Side-chain substitutions in a minibinder against MJ0859

MJ0859 is an uncharacterized protein from the archaeon Methanocaldococcus jannaschii. The site considered here spans strands and neighbouring loops, where hydrophobic side chains lie among charged ones. All structures and binding outcomes described below were computed, not measured.

Target sequence: MNIMRIPRLYVENAEKHEGRKVVIENGGKVIKFLDKDEEYEGDGKVLYQVIYDDFDNYVLMGTVTKDMIIEYEVGGVRQITYIKKGTKLLEIPAEGYKVYPIVDFGCRILGGHRIAALQSRKGDIRFVNTPVNGIVLFLKEVPAKRENYVFYILPEEEIKFEEE

Starting minibinder, 71 residues: PSEEEKRIRRKMYRKMNELMDVIEEHPKDIEKIRKAIDELKAEGFDSVRVKRVLGFAEEHLEELEEKERRQ

Structure prediction before any mutation:
């Protein structure tokens, strides 16, 4: 719980990539991870590591545009989440004078739970709640006059495969 | 997860919500907020989420205390 690790993001058909790869079978189960110089010859699908902070490059109008694997480290435990191309994500905005995210990426969240605090200039506090159960995939800081974040949520009904 | 792990998580959420409820309902009440923070800390949860909630709550409390000192 000391050093936060940046998740690893892998996508299909990446034009630029970090060199690491993951091989998945039908349905998103991970077969193996490959270093950049390892080759794979088999029936599995190869996904290529990209920059996690570019996550929203692979989402168009709330829909995921490429098969992806995200590797999180949550409480010292590795979590692998598969997101199939075409999956619809929930995007929840949080905007205010100050915004305090109170959940982290990779976290499981439950409908009705608070996910961010919003503070007004006068010090009043309001909360943002998630309307659905799911996993926080990414938290985007949006350039704006006030603090502005978007939570990208994978709804529970869209979860196809998870591995620890 | 085991039934014991589920029980611990439910308690964790309840205690976090108690603190957040106090802040939402009484956002400027230093004593109520400090008490709620202390109650959550006393549970000793080992959770990143709890740490984030406490971090927010403590920063809010610090701002209130600074404003009181400037009055």
């Amino acid at each position: 719980m000391n050093i936060m690790r940046i998740p690893r993001l892998y996508v299909e058909n990446a034009e630029k990539h970090e060199g690491r790869k993951v091989v998945i079978e039908n349905g998103g189960k991970v077969i193996k991870f490959l270093d950049k110089d390892e080759e794979y010859e088999g029936d599995g699908k190869v996904l290529y590591q990209v920059i996690y902070d570019d996550f929203d490059n692979y989402v168009l109008m709330g829909t995921v545009t490429k098969d992806m694997i995200i590797e999180y480290e949550v409480g010292g435990v590795r979590q692998i989440t598969y997101i199939k191309k075409g999956t619809k994500l929930l995007e929840i905005p949080a905007e205010g004078y100050k915004v305090y995210p109170i959940v982290d990426f990779g976290c499981r969240i439950l409908g009705g739970h608070r996910i961010a605090a919003l503070q007004s200039r006068k010090g009043d506090i309001r909360f943002v709640n998630t309307p659905v159960n799911g996993i926080v995939l990414f938290l985007k800081e949006v350039p704006a006059k006030r603090e502005n974040y978007v939570f990208y949520i994978l709804p529970e009904e869209e979860i196809k495969f998870e591995e620890e | 997860p085991s039934e014991e792990e589920k029980r611990i998580r439910r308690k964790m959420y309840r205690k976090m919500n108690e603190l957040m409820d106090v802040i939402e309902e009484h956002p400027k009440d230093i004593e109520k907020i400090r008490k709620a923070i202390d109650e959550l800390k006393a549970e000793g949860f080992d959770s990143v989420r709890v740490k984030r909630v406490l971090g927010f709550a403590e920063e809010h409390l610090e701002e209130l205390e600074e404003k009181e000192r400037r009055q």

The binder initially met the target with helices 1 and 3. Its M20, I23, V53 and F56 covered a hydrophobic patch formed by target Y100, I102, A117, I125 and F127. Around them, binder D21 and E24 formed salt bridges with target R114, binder R52 with target D104, and binder E63 with target K98. Each round modified the baseline, meaning the best design so far, and was judged against it.

Round 1 tested N17→E + E24→L in helix 1. N17 had hydrogen-bonded to target R114, while E24 had paired with that arginine and rested against target F127. The predicted effect was a large reduction in binding, and the baseline stayed. The variant could not be placed reliably on the target, so its contacts were unknown. Disrupted pairing with R114 was a plausible cause, though neither substitution was isolated.

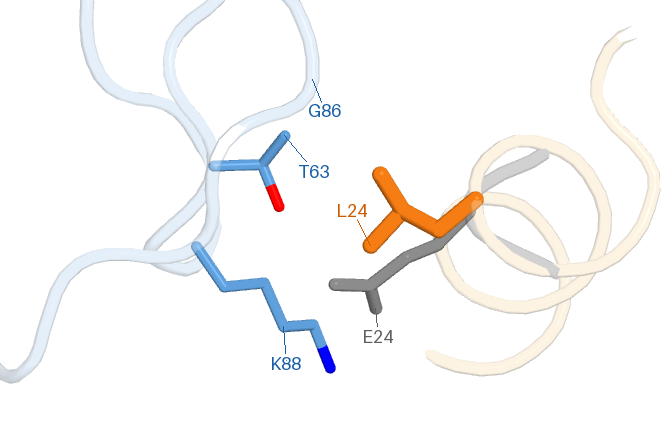
E24→L near target T63, G86 and K88, with the old binder overlaid on the new pose, the old side chain in gray, the new one in orange and target residues in blue. In every panel, a dashed line is a polar contact in that particular model; the text follows the consensus of the predictions, so the two can differ.

Round 2 made R49→M + R52→G in helix 3. R49 had touched target V103 and hydrogen-bonded to the backbone of R108, and R52 had lain against target I102 and its salt-bridge partner D104. The modelled complex appeared less stable than the baseline, and the pair was dropped. M49 still reached V103, but G52 only grazed I102. Glycine offers no side chain for packing and tends to destabilize helices, which may explain the decline.

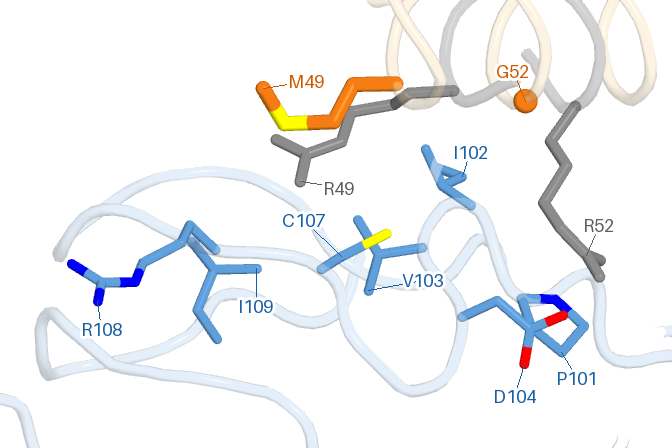
R49→M + R52→G with target I102, V103, D104 and R108.

Round 3 combined M20→L + P27→S. M20, in helix 1, had sat against target I102, R114 and F127, and the loop residue P27 had brushed target G123, D124 and I125. The variant was predicted to bind more strongly and became the baseline. L20 kept the same partners, S27 settled against I125, and binder K28 gained a salt bridge to D124. Leucine may have filled the space with less flexibility than methionine, or removing proline may have let the loop adjust.

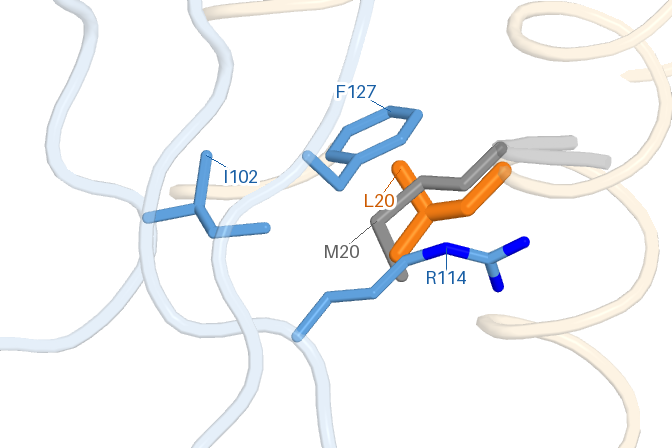
M20→L with target I102, R114 and F127.

Round 4 tried E24→W + K51→T. E24 had engaged target R114 and F127, whereas K51, in helix 3, had no persistent partner. Following these substitutions, the target was expected to be bound far worse, and neither was kept. No dependable binding geometry emerged. Tryptophan is bulky and cannot form a salt bridge, making position 24 the likelier source of the loss.

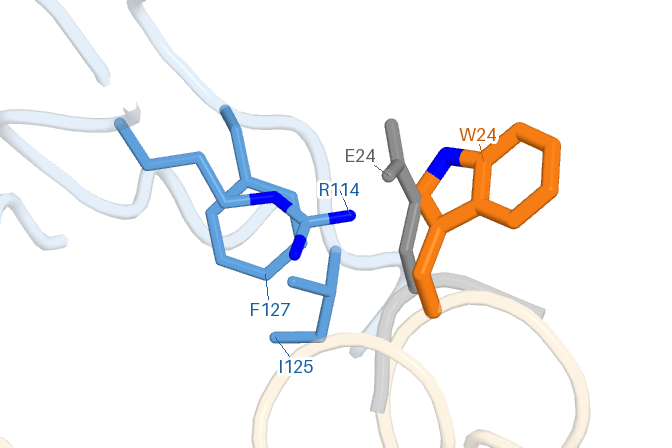
E24→W with target R114, I125 and F127.

Round 5 introduced E24→L + R49→Y + K51→L. Beforehand, E24 contacted target R114 and F127, R49 touched target V103, and K51 had no lasting contact. In the prediction, this variant behaved as a severely compromised binder and was discarded. Its placement was again uncertain. Every variant lacking the acid at position 24 had fared badly, suggesting that hydrophobic contact could not replace the charge, although other substitutions had always come along.

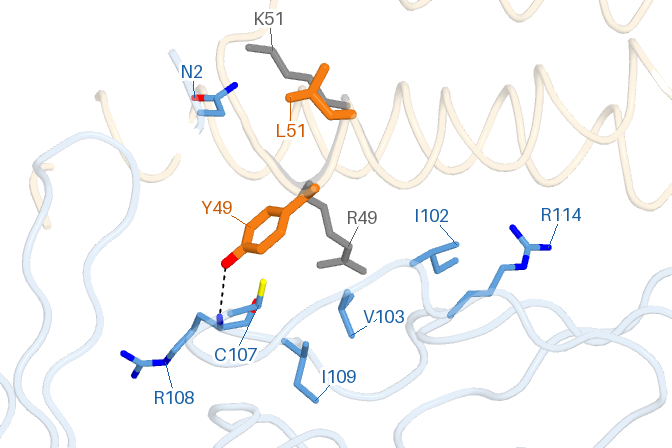
R49→Y + K51→L with target N2, V103, C107 and R108.

Round 6 made the single substitution K51→D, reversing the charge of a residue with no regular target contact. What came of it was an improvement in predicted binding, and D51 entered the baseline. Binder D51 and D46 now hydrogen-bonded to target N2, and binder V48 met target M4. The short carboxylate, a good hydrogen-bond acceptor, apparently helped extend the interface to the target's N-terminus.

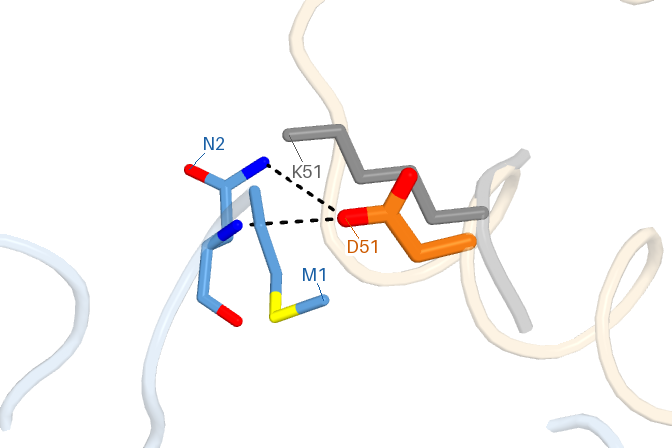
K51→D with target M1 and N2.

Round 7 tested D51→Y + V53→F in helix 3, where D51 had bonded to target N2 and V53 had lightly touched target I102. The computed effect on binding was a steep reduction, leaving the baseline in place. Without a trustworthy model of the complex, the cause was unclear. Tyrosine may have disrupted the N2 bond, or phenylalanine may have crowded a space suited to valine.

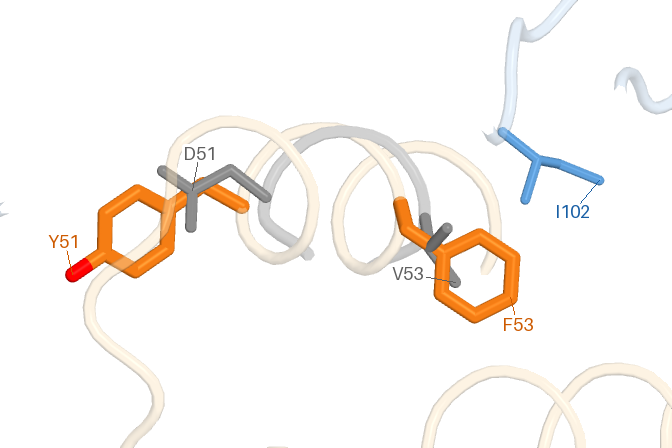
D51→Y + V53→F near target I102, with the old binder overlaid on the new pose.

Round 8 combined Y13→D + I23→V + R49→L. In helix 1, Y13 had leaned on target H113 and I23 on target I125, while R49 had contacted target V103, C107 and the R108 backbone. The modelled complex appeared about as stable as the baseline, which was retained. D13 hydrogen-bonded to H113, V23 still met I125, and L49 kept the packing without the backbone bond. Binder R9 bonded to that backbone instead, so gains and losses may have cancelled.

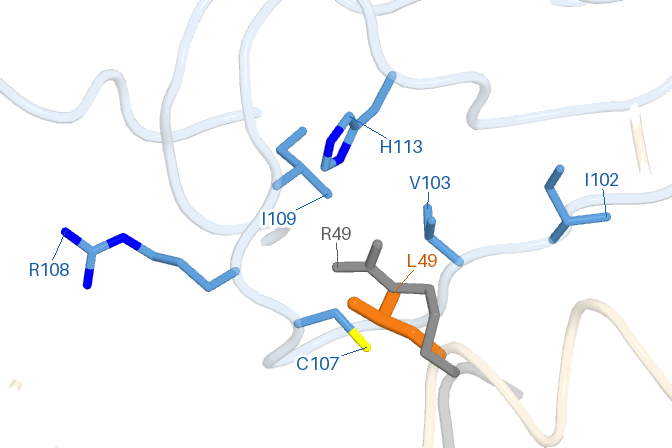
R49→L with target V103, C107, R108 and H113.

Round 9 examined Y13→D alone, removing the ring that lay against target H113. The variant was predicted to bind about as strongly as the baseline and was not adopted. D13 scarcely reached H113, but binder R49 now packed against that histidine and hydrogen-bonded to it. The tyrosine therefore seemed dispensable.

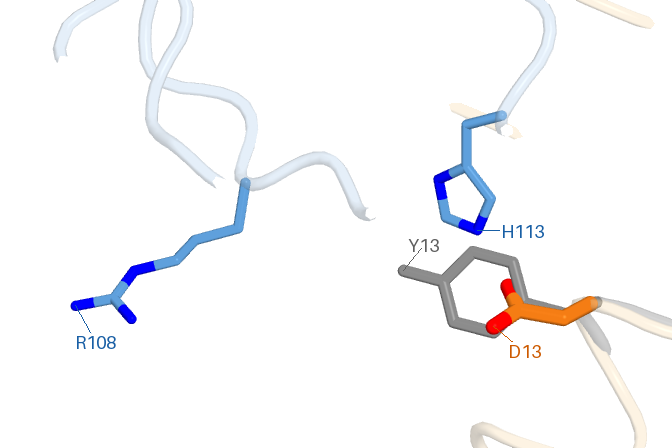
Y13→D with target R108 and H113.

Round 10 made E24→D + H60→N. E24 had held target R114 and F127, and H60, in helix 3, had hydrogen-bonded to target Q119 and touched I125. Afterwards, the target was expected to be bound much more weakly, so the baseline stood. D24 kept both partners, but N60 lost Q119. Binder N17 also let go of R114, and binder I23 and S27 of I125, although E59 gained bonds to target K98 and Y100. The shorter acid may have preserved its salt bridge by shifting helix 1, but the lost Q119 bond could also have been responsible.

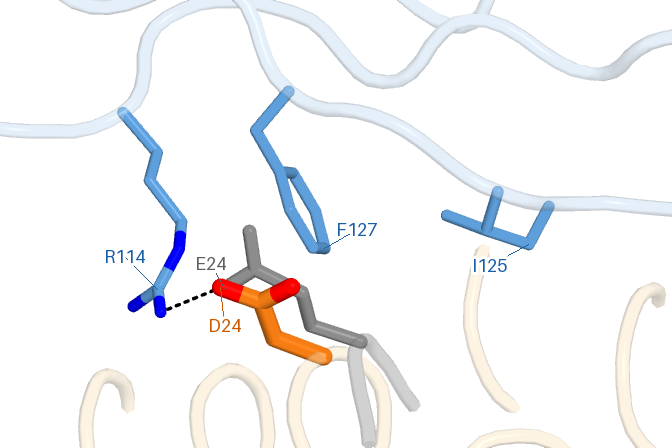
E24→D with target R114, I125 and F127.

Round 11 paired Y13→D + K28→H. Y13 had contacted target H113, and the loop residue K28 had touched target G123, bonded to the K122 backbone and formed a salt bridge with D124. The variant behaved as an improved binder in the prediction, and both substitutions were carried forward. D13 only skimmed target L110 and H113. H28 lay against G123 and hydrogen-bonded to D124, while binder S27 gained a bond to the target I125 backbone. Since Y13→D alone had been neutral, histidine probably supplied the benefit, perhaps by seating the loop more closely.

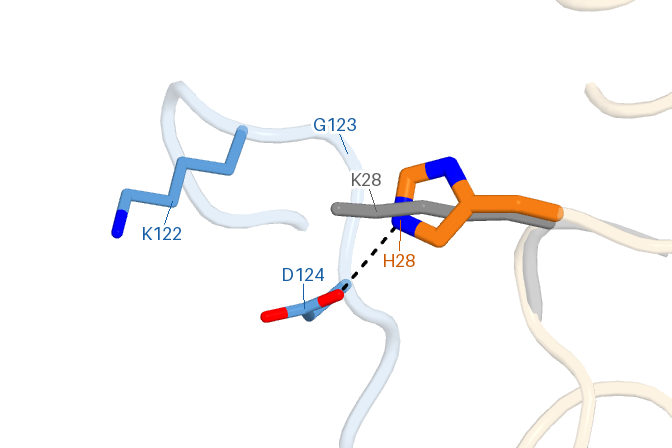
K28→H with target K122, G123 and D124.

Round 12 tried R52→W + K67→N in helix 3. R52 had touched target I102 and paired with D104, and K67 had been in marginal contact with target K122 and G123. The result was a large decline in predicted binding, and the pair was set aside. W52 spread over target M4 and P101 through D104, while N67 had no stable partner. The D104 salt bridge disappeared, as did the contacts of binder E59 with target Y100 and binder E63 with target K98. The large ring may have displaced the rest of the helix.

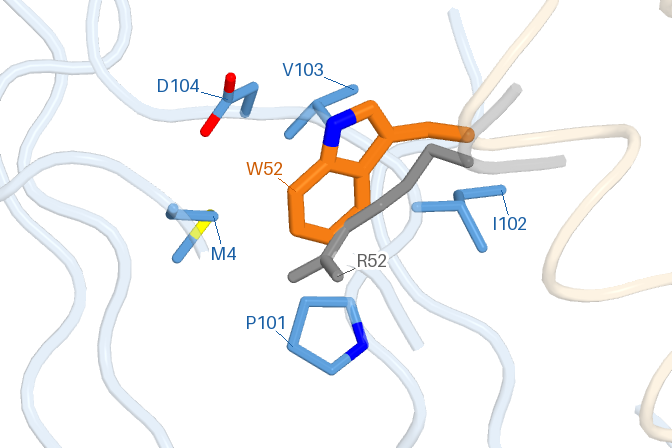
R52→W with target M4, P101, I102, V103 and D104.

Round 13 tested L20→W + R52→Y. L20 had nestled against target I102, R114 and F127, and R52 against target I102 and D104. These substitutions sharply reduced computed binding and were not kept. W20 had the same neighbours as leucine. Y52 touched target P101 and I102 and bonded to the P101 backbone but gave up D104, and binder F56 lost I102. Added bulk at either position could have disturbed packing around that isoleucine.

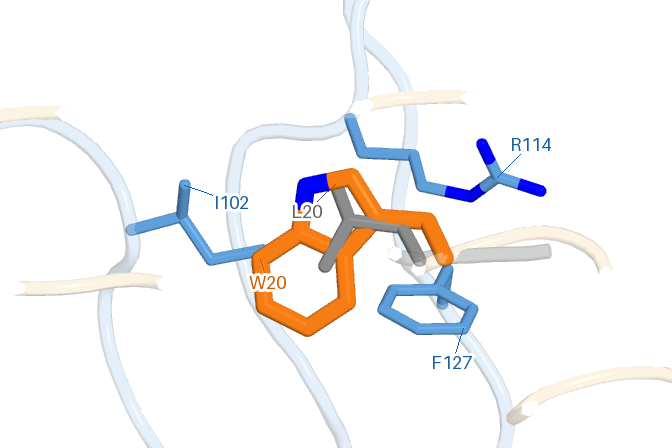
L20→W with target I102, R114 and F127.

Round 14 introduced R49→Q + E68→A in helix 3. R49 had been packed against and hydrogen-bonded to target H113, whereas E68 had no consistent partner. The modelled complex appeared more stable, making this variant the baseline. Q49 rested against target C107, and A68 remained outside the interface. These contacts did not readily explain the gain.

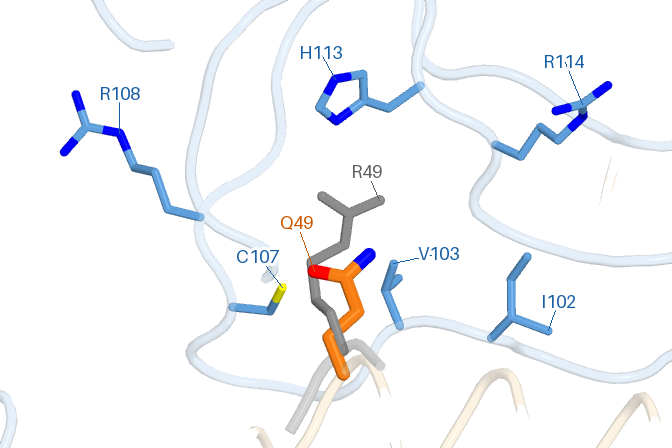
R49→Q with target I102, V103, C107 and H113.

Round 15 combined I23→V + E25→K + R52→L. I23 had touched target I125, E25 in helix 1 had made no sustained contact, and R52 had met target I102 and paired with D104. The variant was predicted to bind more strongly, and all three substitutions were kept. V23 retained I125, and K25 found no partner. L52 packed against target I102, V103 and D104, while binder Q49 gained a hydrogen bond to the I102 backbone. Leucine may have supplied the packing that glycine lacked without aromatic bulk, offsetting the lost salt bridge, though its contribution was not isolated.

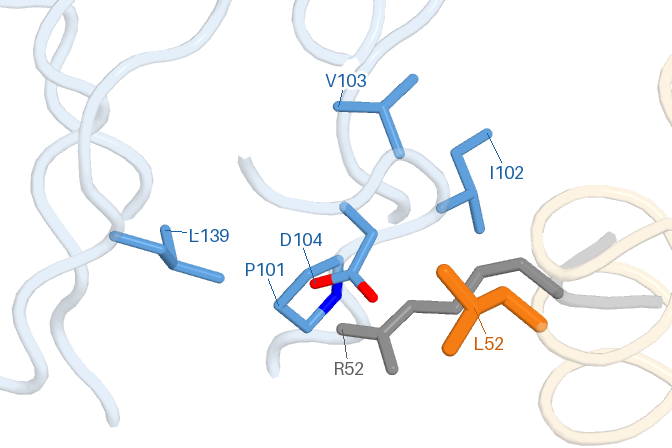
R52→L with target P101, I102, V103 and D104.

The round 15 design was the best overall, with far better predicted binding than the start. It carried Y13→D + M20→L + I23→V + E25→K + P27→S + K28→H + R49→Q + K51→D + R52→L + E68→A.

Final sequence: PSEEEKRIRRKMDRKMNELLDVVEKHSHDIEKIRKAIDELKAEGFDSVQVDLVLGFAEEHLEELEEKARRQ

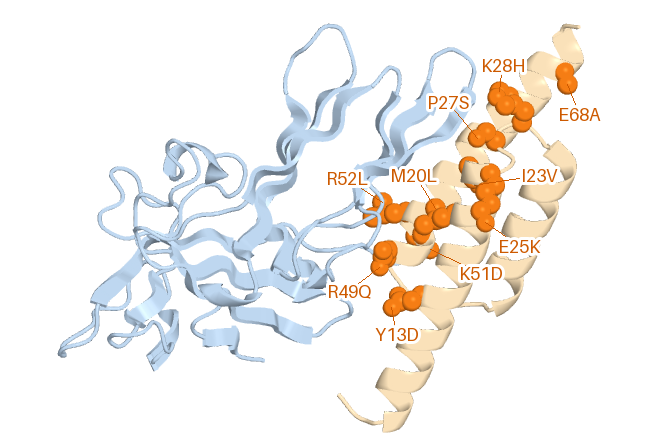
The final complex, with the target in pale blue, the binder in pale orange and side chains that differ from the start as orange spheres.

Against this target, the predictions favored moderate-sized aliphatic side chains at binder positions 20, 23, 52 and 53, which joined F56 in covering target I102, I125 and F127. Around that core, the preferred designs kept binder D21 and E24 facing target R114, H60 facing Q119, and E63 facing K98 and Q119. At the edges, they had aspartate at 51 for target N2, serine at 27 and histidine at 28 for target G123 through I125, and glutamine at 49 for the I102 backbone.

The changes to avoid, judging from predictions for combined substitutions, were replacing E24 or H60, putting glycine at 52, and adding aromatic bulk at 20, 51, 52 or 53. Side chains that fitted their space while preserving the surrounding polar network tended to fare better than those that simply touched more of the target.